Target, a bacterial DUF1059 domain-containing protein: MKQNELGLKNGKWLIANCGNYPSESNCKVVLMAPDNQREDLLDAVVDHAVKCHGHANNRELRNEISKMLETMIVS

Starting antibody Fv, numbered sequentially along each chain: VH: QVQLQQSGTELMRPGASVKISCKAFGYTFTGYDMNWMKQRPGQGLDWIGYIRPRNDKATNNRKFKGKATLTVDRSSSTAYMELSSLTSEDSAVYYCARAAPIIPYFAYWGQGTLVTVSA VL: DIVLTQSPTYLAVSLGQRATISCRASESVSKGGNSFLHWYQQKPGQPPKLLIYRASDLESGIPARFSGSGSRTDFTLTINPVETDDVATYYCQQSLKRPFTFGSGTKLEIK

The predicted pose of the binder on its target:
């Protein structure tokens, strides 16, 4: 399935890919959102990290996640 | 204000066991992995392992399997490392360090605990 | 296990000059655009002090004369300009694969 077949709008997207980080569960979850929804994406990734990976829900976690977001251009 | 306070110097005999403590202050103890490192005099650092305080799950470097046992007491926010069957090779400074979430790097270290094993 | 080889083992640099320390990993310590390579300073009788994390990110409170660069297997810590307070041993450390490992160390002296 191509990106366009998923209904993704053209433009800049932010991605959090758990598969790029070592974890006890070998997590493969990928979370993504358009660039203008950065805070919504951060909320979702923090919730995932807290509930599934046991991290403390605090500013440090959110800041670390913010630094690890990757970009992708959909065209 | 994150601080890790380790127990004091231990003078031990071969064959004994010693338990080193690392008391955590200034953060949610159960939300971060606690790591332990060994440093022999004039030498580099060996990673011993870490423990996850939330569920007591420990992961040791195989080099220290059977030598080091990692535990926590959540009620006192304290991590412990027990070294068994001590030999002169265990004489070192031991550090606890809190890992950052997601990508483990160590911004916060205890002051170190010197263990000396002599006949 | 990932072996981290630092060079040089000993480094003497004049005050005000540039010090360059290399860390080479036996296999890549980068994944997904992130490098799991970190740098520490250690003075006698003290625990290691974090300087740089993720290859190039400066830790809070560390002077900007410290910088890090590199990716995959080749990494560099740069101190420019070198000051007397920088006399110490420097270690790289990787956290991509367990067991986490440290480099062999580089001792910086003022000549």
């Amino acid at each position: 399935m191509k990106q366009n077949e998923l209904g993704l709008k053209n433009g800049k997207w932010l991605i959090a890919n758990c598969g790029n980080y070592p974890s006890e569960s070998n997590c493969k979850v990928v979370l993504m959102a358009p660039d203008n929804q950065r805070e919504d994406l951060l909320d979702a990734v923090v919730d995932h990290a807290v509930k599934c990976h046991g991290h403390a829900n605090n500013r440090e976690l959110r800041n670390e996640i913010s630094k690890m977001l990757e970009t992708m251009i959909v065209s | 204000q994150v601080q890790l306070q380790q127990s004091g110097t231990e003078l031990m005999r071969p064959g004994a066991s010693v338990k080193i403590s690392c008391k955590a202050f200034g953060y949610t103890f159960t939300g971060y992995d606690m790591n332990w490192m060994k440093q022999r005099p004039g030498q580099g650092l060996d990673w011993i392992g870490y423990i996850r305080p939330r569920n007591d799950k420990a992961t040791n470097n195989r080099k220290f399997k059977g030598k080091a046992t990692l535990t926590v007491d959540r009620s006192s926010s304290t991590a412990y490392m027990e070294l068994s069957s001590l030999t002169s090779e265990d004489s070192a400074v031991y550090y606890c360090a809190r890992a950052a979430p997601i990508i483990p790097y160590f911004a916060y270290w205890g002051q170190g605990t010197l263990v000396t094993v002599s006949a | 296990d990932i072996v981290l080889t630092q060079s040089p083992t000993y480094l003497a640099v004049s005050l005000g000059q540039r010090a360059t320390i290399s860390c080479r990993a036996s296999e890549s310590v980068s994944k997904g655009g992130n490098s799991f390579l970190h740098w520490y300073q250690q003075k006698p009788g003290q625990p290691p002090k974090l300087l740089i994390y993720r290859a190039s990110d400066l830790e809070s409170g560390i002077p900007a004369r410290f910088s890090g660069s590199g990716s995959r297997t080749d990494f560099t810590l740069t101190i420019n300009p070198v000051e007397t307070d920088d006399v110490a041993t420097y270690y790289c450390q990787q956290s991509l694969k367990r067991p986490f490992t440290f480099g062999s160390g580089t001792k910086l002296e003022i000549k």

The site combines hydrophobic target residues (Y21, L61, I65, M68) with acidic ones (E24, E60, E64, E70). At the start, heavy-chain I102 in CDR-H3 rests against the hydrophobic group, heavy-chain R98 pairs with target E60, and CDR-L1 lies along target G19 to P22. All structures here are predicted, and every binding outcome is computed from them rather than measured. Each candidate is compared with the parent sequence, the best design up to that point.

## Candidate 1

Assume heavy-chain R98H/I103Q is introduced. Is binding predicted to drop?

Result: Yes, it is predicted to drop. Heavy-chain H98 loses arginine's salt bridge to target E60, Q103 loses isoleucine's packing against target Y21, and heavy-chain K57 no longer pairs with target E24. Either substitution could be responsible, and neither is kept.

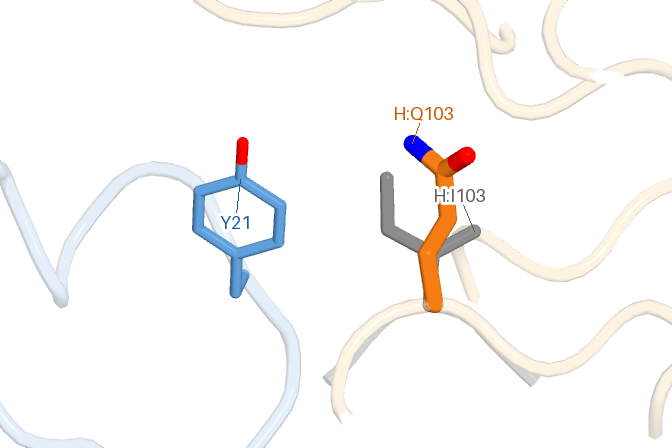
Heavy-chain I103Q near target Y21, with the old side chain gray, the new one orange and the target blue. Throughout, dashed lines are the polar contacts of just the one model drawn; the text goes by what most predictions agree on, which may be fewer bonds.

## Candidate 2

Is the variant with heavy-chain Y50Q and light-chain N34V a poorer binder than the parent sequence?

Result: No, it is predicted to be about equivalent. Hydrogen bonds from heavy-chain Y50 to target E24 and from light-chain N34 to target Y21 disappear, suggesting that neither is essential. The parent sequence stands.

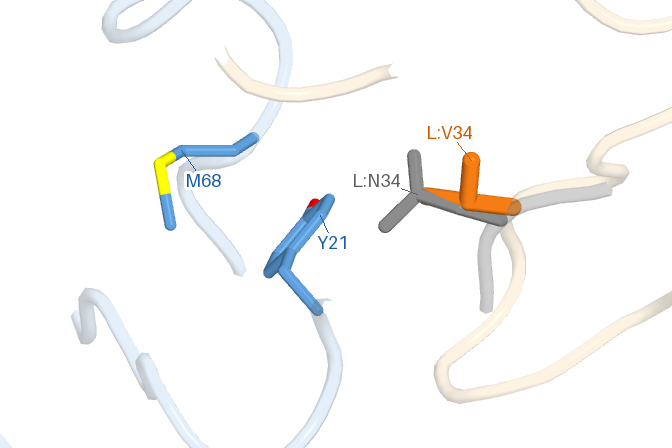
Light-chain N34V beside target Y21 and M68.

## Candidate 3

What does light-chain N34S/R54S do to target engagement?

Result: Little change is predicted. Light-chain S34 preserves the hydrogen bond to target Y21 and adds packing there, while S54, in CDR-L2, gives up the salt bridge to target E64. That bridge may matter little, or its loss may be offset. The pair is not adopted.

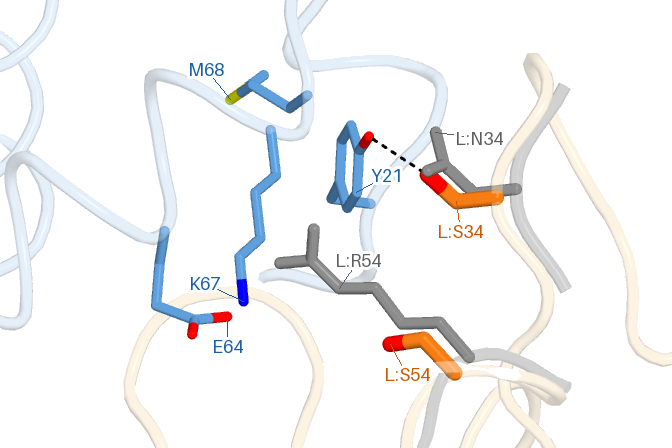
Light-chain N34S/R54S with target Y21, E64, K67 and M68.

## Candidate 4

With heavy-chain Y105H and light-chain G32S, is the complex more or less stable?

Result: It is modelled as about equally stable. Heavy-chain H105 only grazes target E64, where tyrosine packs and hydrogen-bonds. Light-chain S32 makes both kinds of contact with target N20, which glycine hardly reaches. The effects may cancel, and the parent sequence stays.

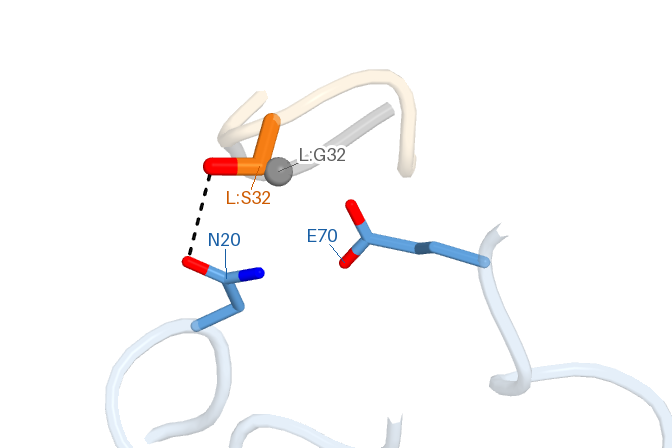
Light-chain G32S near target N20 and E70.

## Candidate 5

Are heavy-chain Y32D and light-chain G32V worth making?

Result: Probably not; binding is predicted to fall. Heavy-chain Y32, in CDR-H1, hydrogen-bonds to target N58 and E60, whereas aspartate puts a negative charge beside that glutamate. Repulsion is a plausible cause, though light-chain V32, now against target N20, may contribute. Both are discarded.

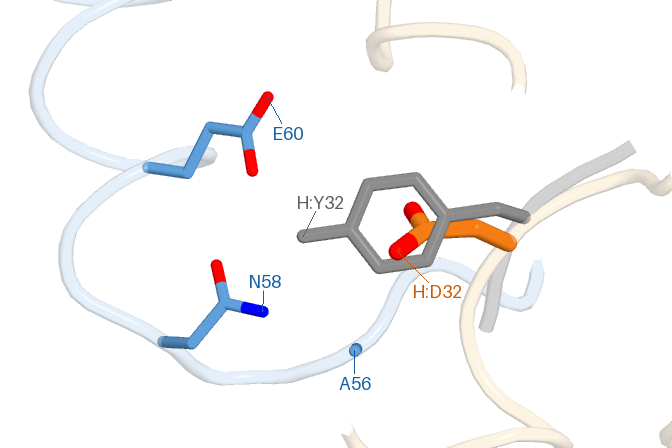
Heavy-chain Y32D with target A56, N58 and E60.

## Candidate 6

Suppose heavy-chain Y32S/I102L is introduced. Does predicted binding drop?

Result: No, it is predicted to stay roughly level, and the parent sequence remains. Heavy-chain L102 still lies against target Y21, L61 and I65, trading H55 and M68 for E64. Heavy-chain S32 loses tyrosine's contacts, which hints that their loss alone does not explain candidate 5.

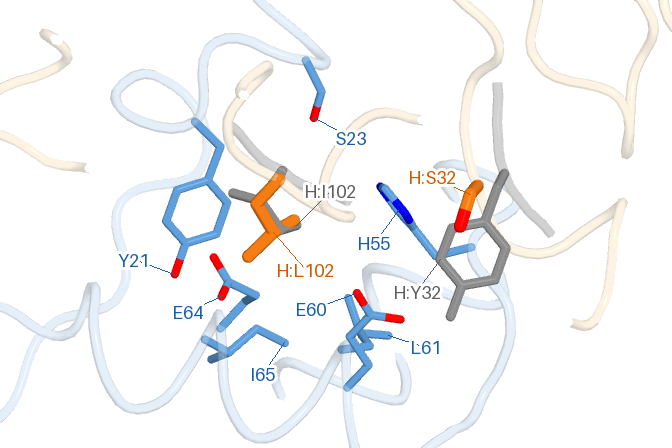
Heavy-chain Y32S/I102L with target Y21, E60, L61, E64 and I65.

## Candidate 7

Do heavy-chain G31I and light-chain G32L make a poorer binder than the parent sequence?

Result: Yes, a far poorer one is predicted, and both are dropped. Heavy-chain G31 skims target G54 to A56, and light-chain G32 skims target N20 and E70. Bulkier residues might crowd or reshape these loops, but the variant cannot be placed reliably, so contacts offer no explanation.

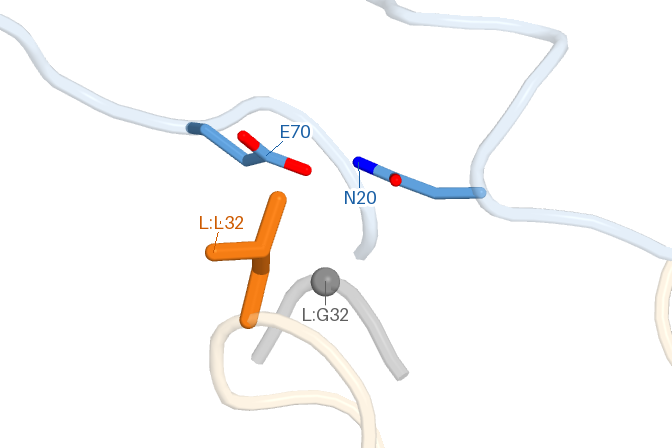
Light-chain G32L with target N20 and E70.

## Candidate 8

What is the consequence of heavy-chain Y32D/I102W with light-chain K31Q/N34M for engagement?

Result: Weaker engagement is predicted, so none is retained. The substitutions replace heavy-chain I102 at the hydrophobic patch, along with residues that hydrogen-bond to target N58, E60, G19 and Y21. Tryptophan may be too large and aspartate repelled, but the modelled arrangement is too uncertain to tell.

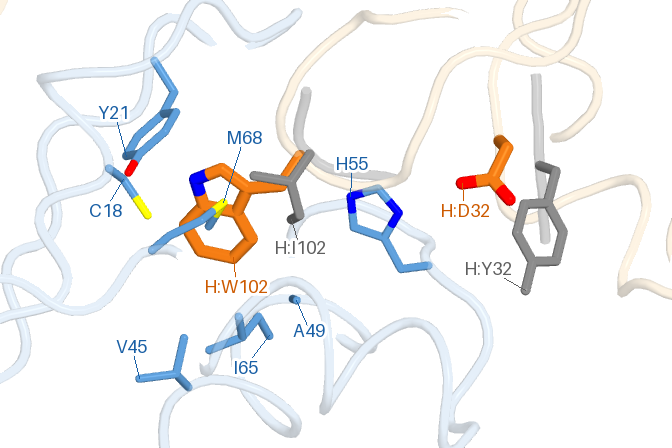
Heavy-chain Y32D/I102W with target residues including Y21, H55, I65 and M68.

## Candidate 9

If heavy-chain G31E and light-chain G33E go in, is the complex more or less stable?

Result: It is predicted to be more stable, and this becomes the parent sequence. Heavy-chain E31 packs against target A56 and hydrogen-bonds to N58. Light-chain E33 lies against target E70, bonds to it through its own backbone, and also hydrogen-bonds to the backbone of target T71. Both glycines offer little contact, so the gain plausibly comes from a wider interface, despite the added negative charge.

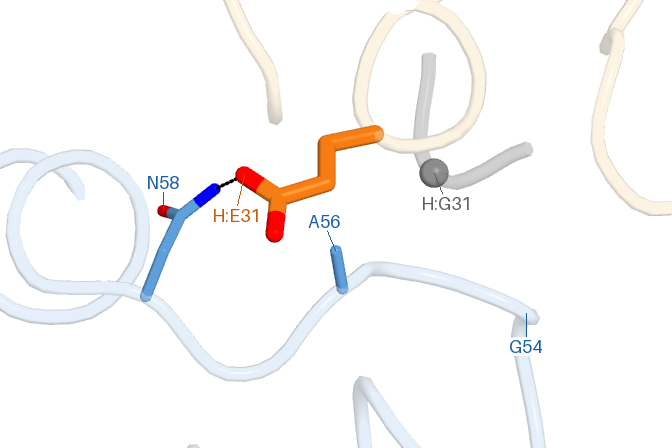
Heavy-chain G31E with target G54, A56 and N58.

## Candidate 10

Is it worth adding heavy-chain E31W and light-chain G32R?

Result: Probably not; binding is expected to fall. Heavy-chain W31 touches target A56 and N58 but loses glutamate's hydrogen bond, and CDR-H3 loses backbone bonds to target H55 and E64. A new salt bridge from light-chain R32 to target E70 apparently cannot compensate. Neither is kept.

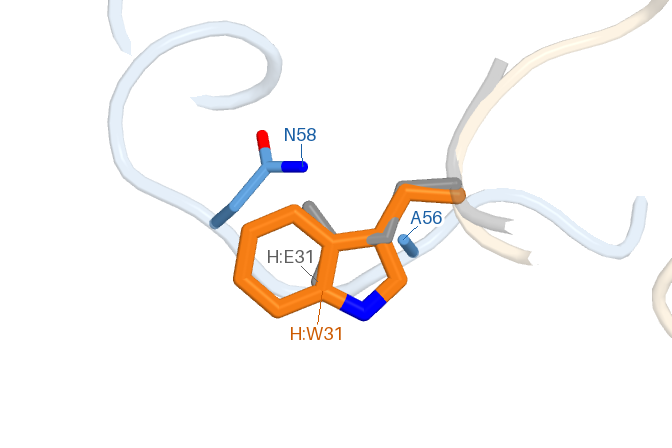
Heavy-chain E31W beside target A56 and N58.

## Candidate 11

Assume heavy-chain R98Y/I102F is made. Is binding predicted to drop?

Result: Yes, a steep drop is predicted. Heavy-chain Y98 replaces the salt bridge to target E60 with a hydrogen bond. Heavy-chain F102 keeps target Y21, I65 and M68 but loses H55, L61 and E64. Lost charge pairing and an ill-fitting ring may both matter. The parent sequence stands.

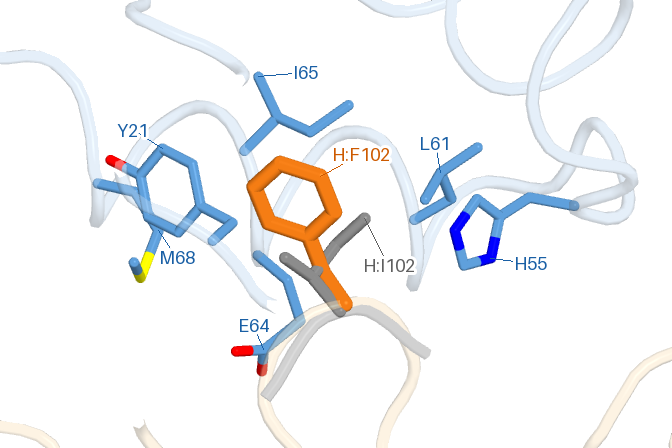
Heavy-chain I102F among target Y21, H55, L61, E64, I65 and M68.

## Candidate 12

Is heavy-chain E31G/Y50V/K57R with light-chain E33Y a poorer binder than the parent sequence?

Result: Yes, it is predicted to be poorer and is set aside. Heavy-chain G31 surrenders the hydrogen bond to target N58, while V50 and R57, in CDR-H2, largely let go of target E24. Light-chain Y33 holds target E70 but loses T71. Undoing contacts gained in candidate 9 is a likely contributor.

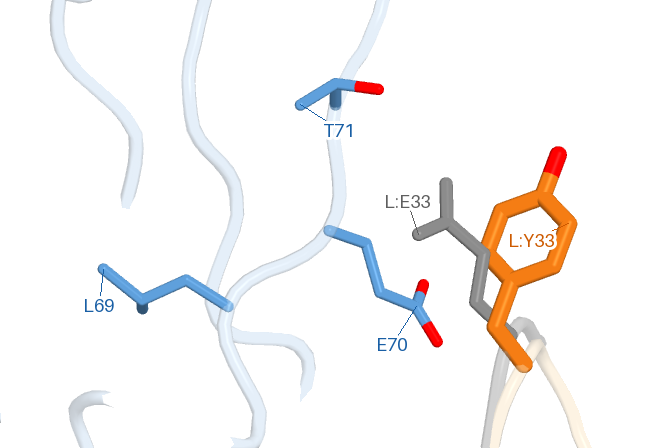
Light-chain E33Y with target L69, E70 and T71.

## Candidate 13

How does heavy-chain R54K/R98G/I102L with light-chain R54V affect engagement?

Result: Much weaker engagement is predicted, and nothing carries forward. Heavy-chain G98 loses the bridge to target E60, light-chain V54 loses target K67, and heavy-chain K54 shifts from target A56 to H55. Heavy-chain L102 keeps most of isoleucine's contacts and is tolerated in candidate 6. Together with candidates 1 and 11, this makes removal of heavy-chain R98 the leading suspect.

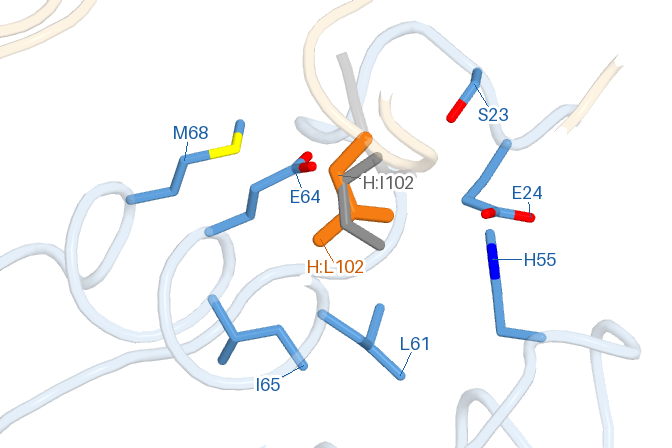
Heavy-chain I102L with target H55, L61, E64, I65 and M68.

## Candidate 14

With heavy-chain I103S and light-chain F36Y, is the complex more or less stable?

Result: It is computed to be more stable, and both join the parent sequence. Light-chain Y36 keeps target P22, exchanges Y21 for M68, and hydrogen-bonds to the backbone of target N20, presumably through its added hydroxyl. The smaller heavy-chain S103 still touches target M68 but loses a backbone bond to E64. Their separate contributions are unresolved.

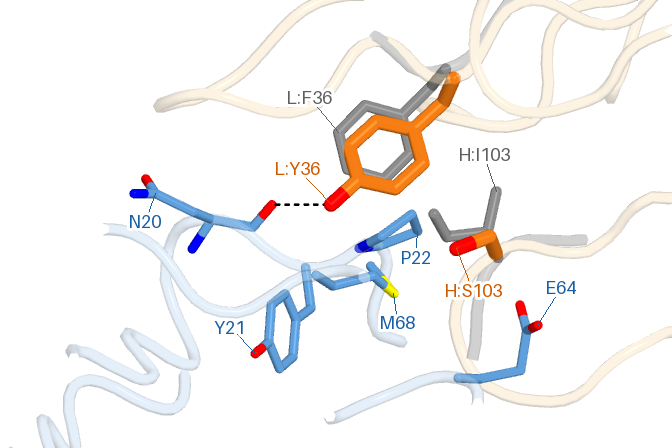
Light-chain F36Y and heavy-chain I103S with target N20, Y21, P22, E64 and M68.

## Candidate 15

Is light-chain K31N/G32N/Y36F/R98K worthwhile?

Result: Probably not; predicted binding falls, so the parent sequence stays. Light-chain F36 loses the bond to target N20, consistent with a useful role for the hydroxyl. However, light-chain N31 also moves a hydrogen bond from the backbone of target G19 to that of N20, and light-chain N32 gains one to target E70. Light-chain K98, in CDR-L3, keeps arginine's salt bridge to target E24 without its packing.

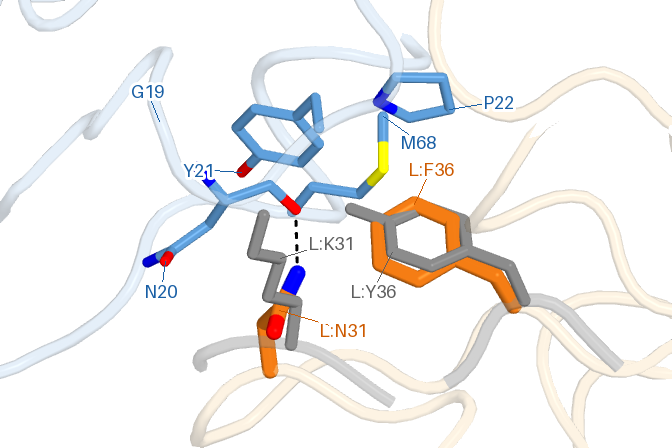
Light-chain K31N/Y36F with target G19, N20, Y21, P22 and M68.

## Candidate 16

Suppose heavy-chain S103F and light-chain G32N are introduced. Does predicted binding drop?

Result: Yes, it is predicted to drop sharply. Heavy-chain F103 meets target E64 and K67 instead of M68, and neighbouring heavy-chain I102 loses target Y21 and H55 while gaining E64 and I65. The ring may displace CDR-H3, although light-chain N32, again bonded to target E70, could share the blame. Both are rejected.

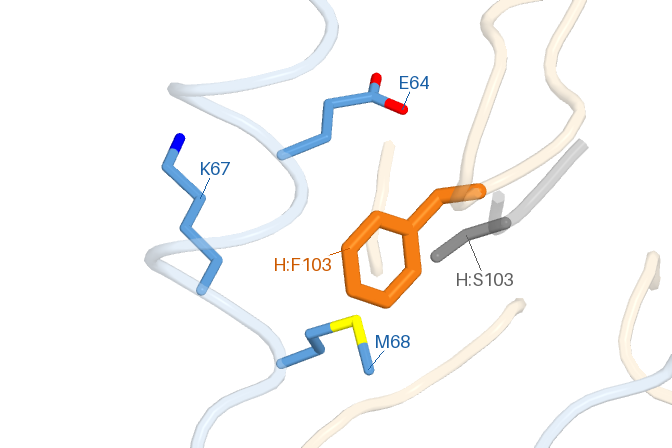
Heavy-chain S103F with target E64, K67 and M68.

## Candidate 17

Is heavy-chain Y32F/A100R/P104N with light-chain N34W a poorer binder than the parent sequence?

Result: No, it is predicted to bind better and becomes the parent sequence. Light-chain W34 trades asparagine's hydrogen bond to the target M68 backbone for broad packing across target Y21, M68, L69 and E70. Heavy-chain R100 rests against target E64, which alanine scarcely reaches. Heavy-chain F32 touches target N58 and E60 without tyrosine's hydrogen bonds, and heavy-chain N104, like proline, makes no lasting contact. Added packing may outweigh the lost bonds, though no substitution is tested alone.

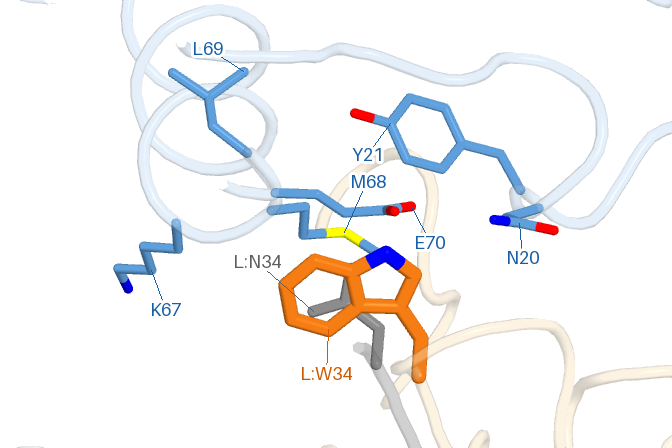
Light-chain N34W with target Y21, M68, L69 and E70.

## Candidate 18

What does light-chain E33D/R98H mean for engagement?

Result: Essentially no change is predicted, and neither is adopted. Light-chain D33 loses packing against target E70 while remaining, like glutamate, near its negative charge. Light-chain H98 touches target E24 without the salt bridge, suggesting that this charge pair is dispensable.

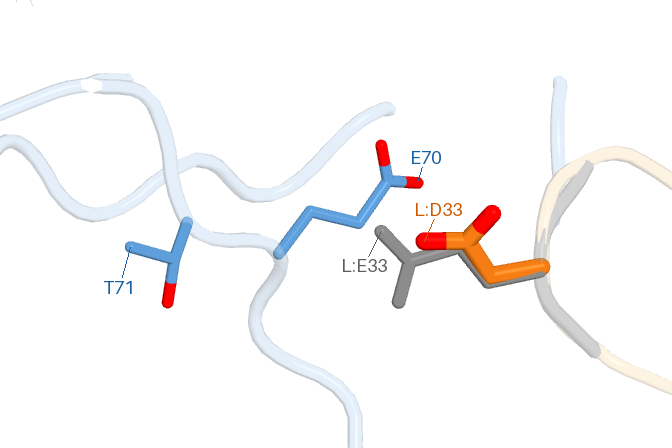
Light-chain E33D beside target E70 and T71.

## What the target wants

The best design overall is candidate 17: VH: QVQLQQSGTELMRPGASVKISCKAFGYTFTEFDMNWMKQRPGQGLDWIGYIRPRNDKATNNRKFKGKATLTVDRSSSTAYMELSSLTSEDSAVYYCARARPISNYFAYWGQGTLVTVSA VL: DIVLTQSPTYLAVSLGQRATISCRASESVSKGEWSYLHWYQQKPGQPPKLLIYRASDLESGIPARFSGSGSRTDFTLTINPVETDDVATYYCQQSLKRPFTFGSGTKLEIK

It carries heavy-chain G31E/Y32F/A100R/I103S/P104N and light-chain G33E/N34W/F36Y. It is predicted to bind far better than the start, and its interface is modelled with confidence.

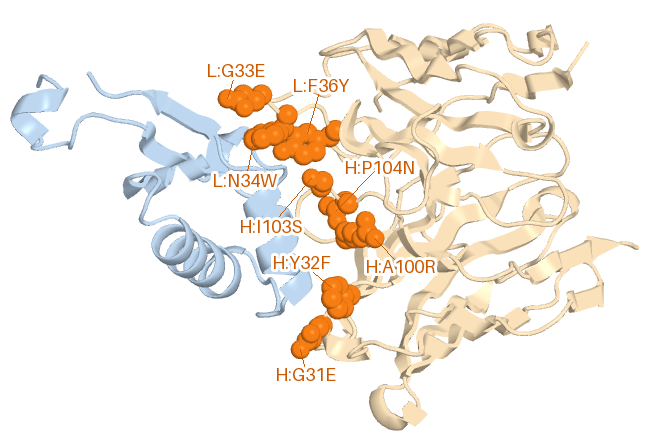
The final complex, with the target pale blue, the binder pale orange and side chains that differ from the start as orange spheres.

Because substitutions always come in groups here, preferences at single positions are inferences. In CDR-H3, the predictions favor an aliphatic residue at heavy-chain 102 against target Y21, H55, L61, I65 and M68, and arginine at heavy-chain 98 opposite target E60. Heavy-chain P101, R100 and Y105 support these at target E60, L61 and E64, with a small residue at heavy-chain 103.

Around this core, they favor glutamate at heavy-chain 31 to hydrogen-bond with target N58, and tyrosine at light-chain 36 to reach the target N20 backbone. Light-chain W34 supplies a broad aromatic face over target Y21 and M68. Light-chain E33 also arrives with a predicted gain, although it ends up near the like charge of target E70. Contacts with target E24 appear more negotiable.

The predictions argue against removing heavy-chain R98, placing aromatic rings at heavy-chain 102 or 103, putting aspartate at heavy-chain 32 or a bulky hydrophobic residue at heavy-chain 31, and growing light-chain 32 beyond serine.